Scientist: The target is endoplasmic reticulum resident protein 27 from Sauria: MRSSILWGFYVMFFVGYAEEVSTSEGTVKGPRKPVLLEDVAATEAFINAAEVVVVGFFKDSERPEVSEFLIMVQNIPEVPFAIANGSQVLSHYNVTRNTISLFRMVDNKRQDVEIEDIKGLDANKLSRFVRANELRWVTEYNPMTAVGLFDSVVETHLLLLTNKSSPMHTEMMNKYREAAKLFQGKLLFILVDILAKGNDRVMSYFHLKKSQLPALAAYHTPDEEQEVLSLDDISVEIIKEFCDGFLQKLQAKEKLKTEDKVLKEEL

The starting nanobody, numbered sequentially along its chain, is: QVQLQESGGGLVQAGGSLRLSCAASGSIFPIDNMGWYRQAPGKQREFVAISFDEGTIYAGSVKGRFTISRDNAKNTVYLQMNSLEPEDTAVYYCNVIDGISRYWGQGTQVTVSA

Every structure and binding outcome here is a prediction rather than a measurement.

Does R102V, in CDR3, make this binder stickier to the target?

Colleague: No, it is predicted to be far less sticky. The binder's Arg102 forms a salt bridge with target Asp151, lies against target Phe150 and hydrogen-bonds to its backbone. Valine is short and uncharged, which probably costs that anchor, though the variant has no reliable pose to inspect.

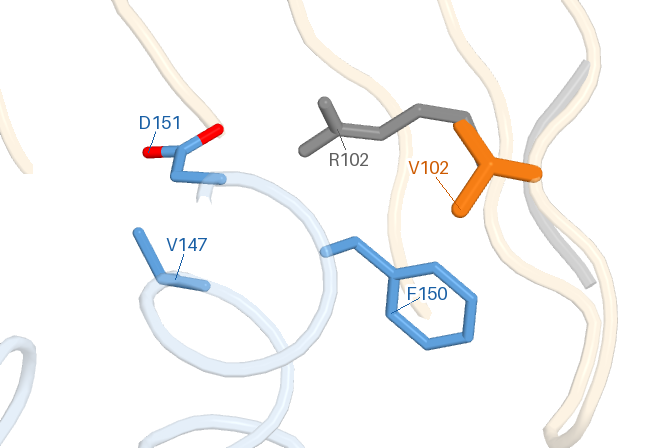
R102V overlaid on the earlier pose near target Val147, Phe150 and Asp151, with the old side chain gray, the new one orange and target residues blue. Only one of the repeated predictions is pictured each time, with dashes for its possible hydrogen bonds; the text follows the consensus of the predictions, so the two can differ.

Scientist: Would F29V with N33F, both in CDR1, disrupt binding?

Colleague: Yes, predicted binding is badly disrupted. In the starting binder, Phe29 rests on target Arg201, and Asn33 hydrogen-bonds to the backbone of target Pro143. Valine offers less surface and phenylalanine cannot make that bond, but without a dependable pose I can't apportion blame.

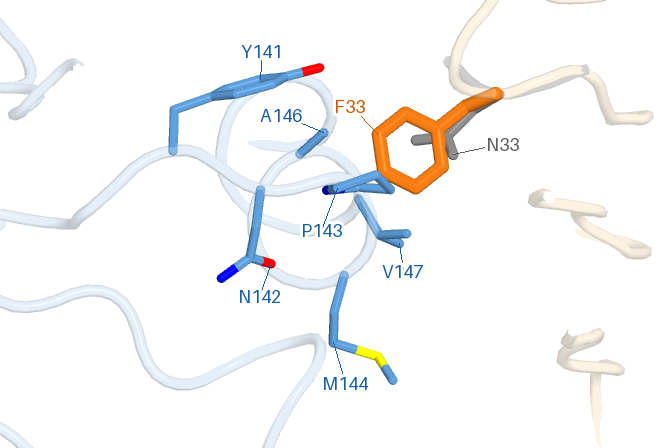
N33F overlaid on the earlier pose near target Tyr141, Pro143 and Met144.

Scientist: Rate S101D, in CDR3, as positive, negative or null for affinity.

Colleague: Strongly negative, most likely. The binder's Ser101 sits against target Tyr219, while the aspartate variant finds no convincing pose. A negative charge may be unwelcome beside that aromatic surface and nearby target Glu224.

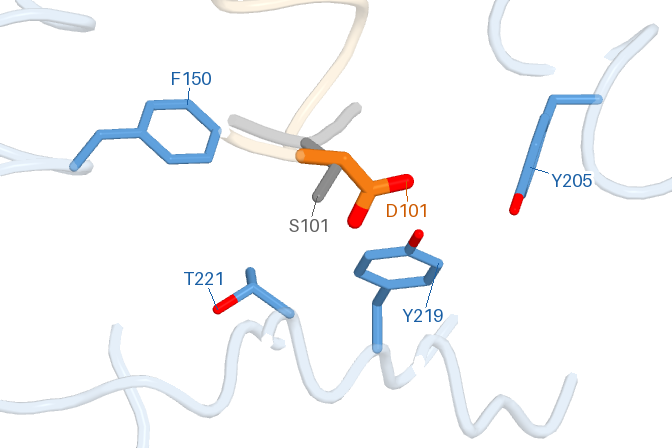
S101D overlaid on the earlier pose near target Phe150, Tyr205 and Tyr219.

Scientist: Is binding preserved with F29Y, F52L, I57F and I97V, which span all three CDRs?

Colleague: No, it's predicted to be greatly reduced. Originally, binder Phe29 meets target Arg201, Phe52 covers target Pro143 and Met144, Ile57 grazes target Ala132 and Met144, and Ile97 contacts target Ala146 and Phe150. Reshaping these nonpolar side chains together may spoil the fit, but the pose is too uncertain to implicate any one.

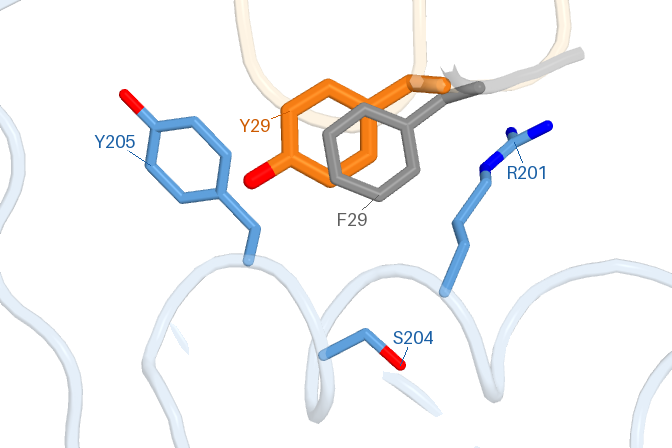
F29Y overlaid on the earlier pose near target Arg201, Ser204 and Tyr205.

Scientist: Does the R102L variant bind less or more avidly than the current lead?

Colleague: Far less avidly, by prediction, and with no trustworthy pose, so the starting design remains the current lead. Leucine is longer than valine, yet it too lacks arginine's means of bonding to target Asp151 and the Phe150 backbone.

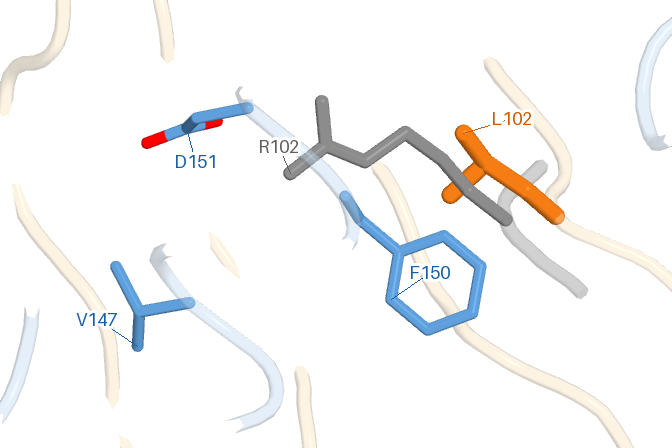
R102L overlaid on the earlier pose near target Val147, Phe150 and Asp151.

Scientist: True or false: S101R would boost affinity.

Colleague: True, predicted affinity goes up, and this design becomes the current lead. Where serine contacted target Tyr219, the binder's Arg101 lies along target Tyr205 and forms a salt bridge with target Glu224. Together with the aspartate result, this suggests the site favors a long, positive side chain.

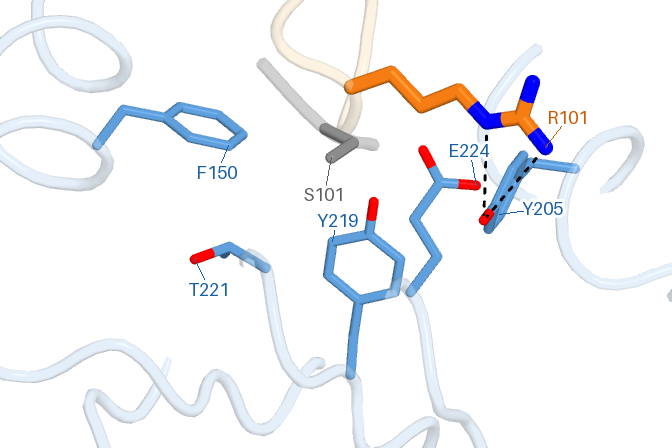
S101R with target Tyr205, Tyr219 and Glu224.

Scientist: Does D53E, in CDR2, make the binder stickier?

Colleague: No, it looks about equally sticky in the prediction, so the edit is dropped. The binder's Asp53 has no lasting contact with the target, and the longer glutamate only brushes target Lys197. The charges are complementary, but apparently too loosely paired to matter.

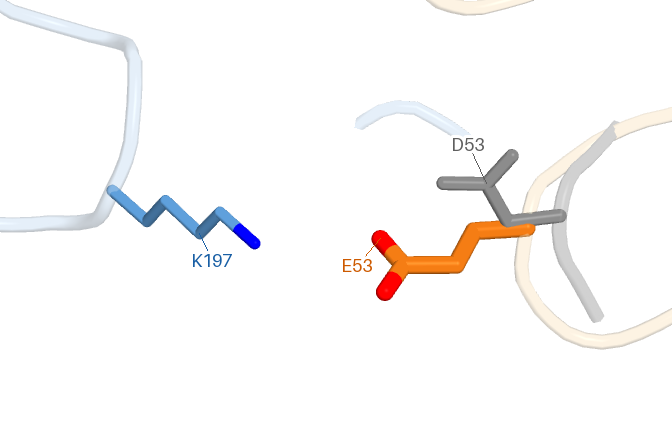
D53E with target Lys197.

Scientist: Would F29E, N33M, I97L and R102N together disrupt binding?

Colleague: Yes, predicted binding is severely disrupted, and no credible pose emerges. The edits alter binder residues that meet target Arg201, Pro143, Ala146, Phe150 and Asp151. Losing Arg102 could be enough, given the other substitutions there, but this design cannot separate the effects.

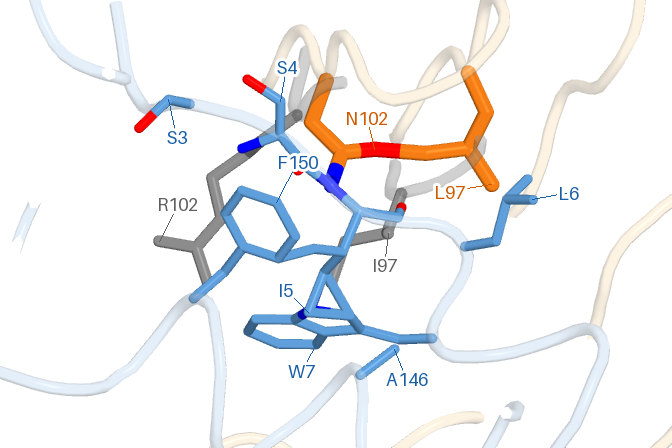
R102N and I97L with target Ser3 through Trp7, Ala146 and Phe150.

Scientist: Rate F29H as positive, negative or null for affinity.

Colleague: Null, most likely, and the current lead stays. At binder position 29, histidine rests against target Arg201 just as phenylalanine does. Either flat ring seems able to supply that contact.

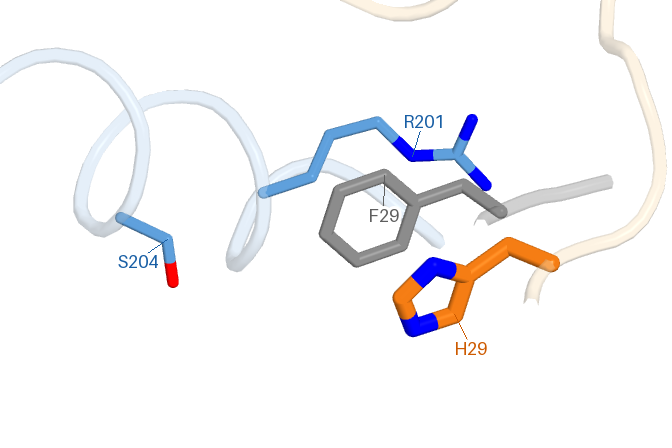
F29H with target Arg201 and Ser204.

Scientist: Is binding preserved when F29H comes with T56I in CDR2, and G99A and I100V in CDR3?

Colleague: Preserved and improved, the predictions say, so all four edits enter the current lead. The binder's Ala99 keeps glycine's backbone hydrogen bond to target Tyr141 and adds contact with target Arg201, which His29 still meets. Val100 touches the same target residues as isoleucine: Val202, Tyr205, Phe206 and Tyr219. Ile56 loses threonine's backbone hydrogen bond to target Arg128. Alanine's extra methyl is a plausible source of the gain, but it isn't isolated here.

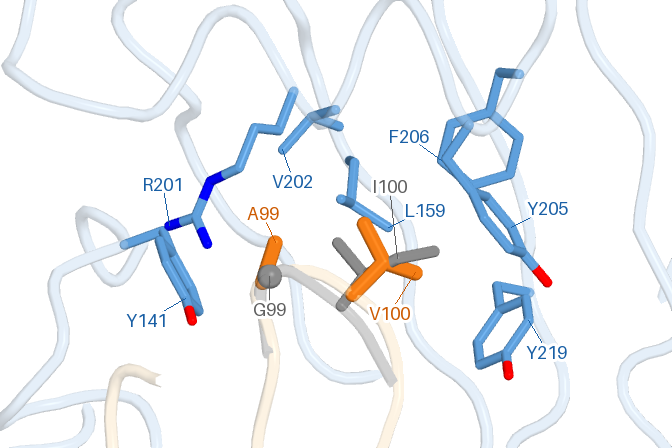
I100V and G99A with target Tyr141, Arg201, Val202, Tyr205, Phe206 and Tyr219.

Scientist: With I56T and V100I, does the binder hold the target less or more avidly than the current lead?

Colleague: About equally avidly, as modelled, so neither reversal is kept. Binder residue 56 only skims target Arg128 either way. Ile100 sits differently from valine, bonding through its backbone to target Tyr141 and contacting Tyr141, Phe150, Leu159 and Val202 instead of Tyr205, Phe206 and Tyr219 alongside Val202. Since the earlier gain survives, and F29H alone looks neutral, suspicion falls further on Ala99 as its source.

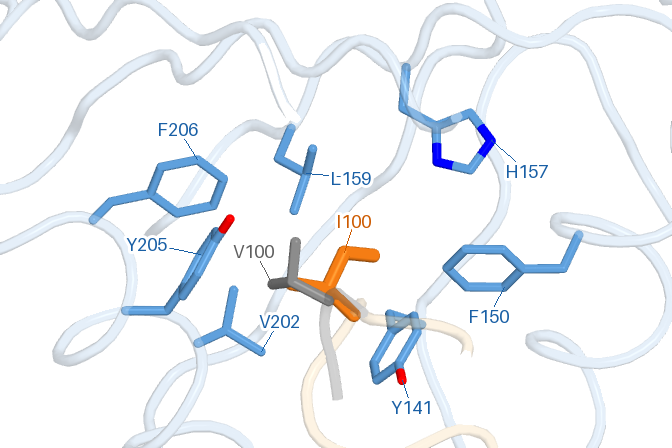
V100I with target Tyr141, Phe150, Leu159 and Val202.

Scientist: True or false: F52L with R102Y would boost affinity.

Colleague: False; predicted affinity falls sharply. The binder's Leu52 keeps phenylalanine's contact with target Met144. Tyr102 still lies on target Phe150, but the hydrogen bond to its backbone and the Asp151 salt bridge are gone. In the binder's framework, Tyr37 also loses target Asp151, and CDR2's Ile50 loses target Val147, although Ile57 gains contact with target Arg128. Arginine's removal is the likelier cause, but F52L may contribute.

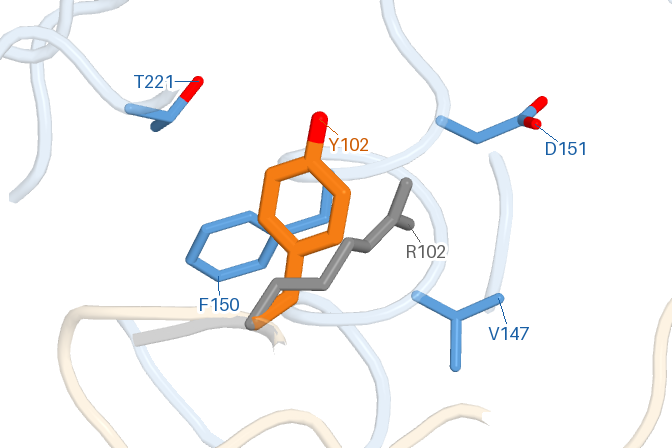
R102Y with target Val147, Phe150 and Asp151.

Scientist: Does I56T with V100F make the binder stickier?

Colleague: Yes, it is predicted to be stickier, and both edits join the current lead. The binder's Phe100 gives up valine's contact with target Tyr205 but nestles among target Tyr141, Phe150, His157, Leu159, Ile190, Val202, Phe206 and Tyr219, with a backbone hydrogen bond to Tyr141. Binder Thr56 regains its backbone bond to target Arg128, while Ile57 picks up Arg128 and Phe52 picks up target Val147. Because I56T brings no gain when paired with V100I, I infer that the larger ring helps by filling this mostly hydrophobic pocket.

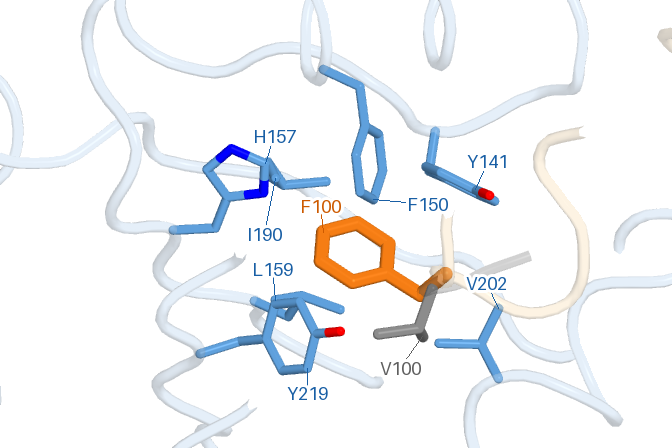
V100F with target Tyr141, Phe150, His157, Leu159, Ile190, Val202 and Tyr219.

Scientist: Would R102N on its own disrupt binding?

Colleague: Yes, predicted binding is heavily disrupted, so Arg102 stays. Asparagine still touches target Phe150 but makes neither the hydrogen bond to its backbone nor the salt bridge with Asp151. Binder Tyr37 also loses its packing against Asp151, and added contact between binder Asn33 and target Pro143 doesn't compensate. Polarity without arginine's reach and charge seems insufficient.

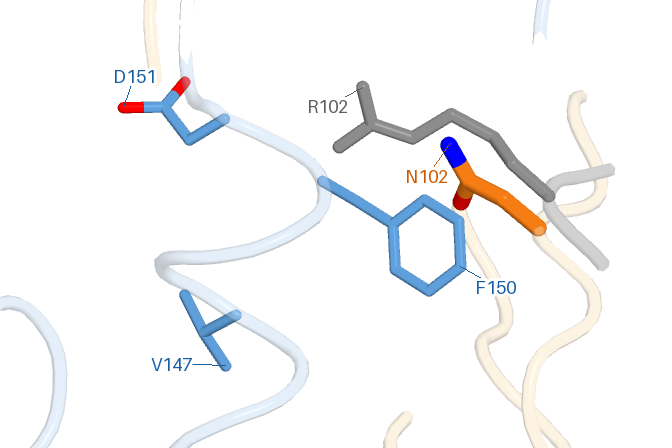
R102N with target Val147, Phe150 and Asp151.

Scientist: Which design comes out best overall?

Colleague: The one carrying F29H, G99A, I100F and S101R relative to the start. It is predicted to bind far better than the starting nanobody, with a confidently modelled interface. Its sequence is: QVQLQESGGGLVQAGGSLRLSCAASGSIHPIDNMGWYRQAPGKQREFVAISFDEGTIYAGSVKGRFTISRDNAKNTVYLQMNSLEPEDTAVYYCNVIDAFRRYWGQGTQVTVSA

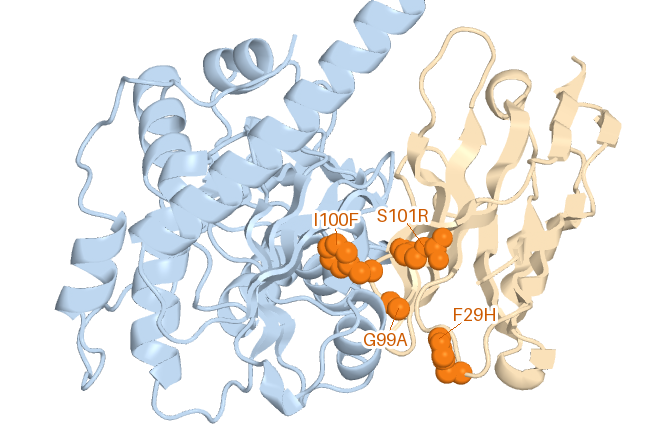
The whole final complex, with the target pale blue, the binder pale orange and side chains that differ from the start as orange spheres.

Scientist: What does this target want from a binder?

Colleague: The predictions favor a CDR3 that pairs a large hydrophobic side chain with positive charges. Binder Phe100 fills the pocket lined by target Phe150, Leu159, Ile190 and Phe206, while Arg101 reaches target Glu224 and Arg102 holds target Asp151 and the Phe150 backbone. Around target Arg201, they favor alanine at binder position 99, a salt bridge from Asp98, and a ring at 29, either histidine or phenylalanine.

In support, the binder's Tyr37 hydrogen-bonds to target Asp151 and Asn33 to the Pro143 backbone, while nonpolar Ile50, Phe52 and Ile97 cover the target's stretch from Pro143 to Phe150, though none of these is tested alone. Lengthening the acid at binder position 53 offers little. The predictions argue against aspartate at 101 and, most consistently, against replacing Arg102, whether with an aliphatic, aromatic or neutral polar side chain.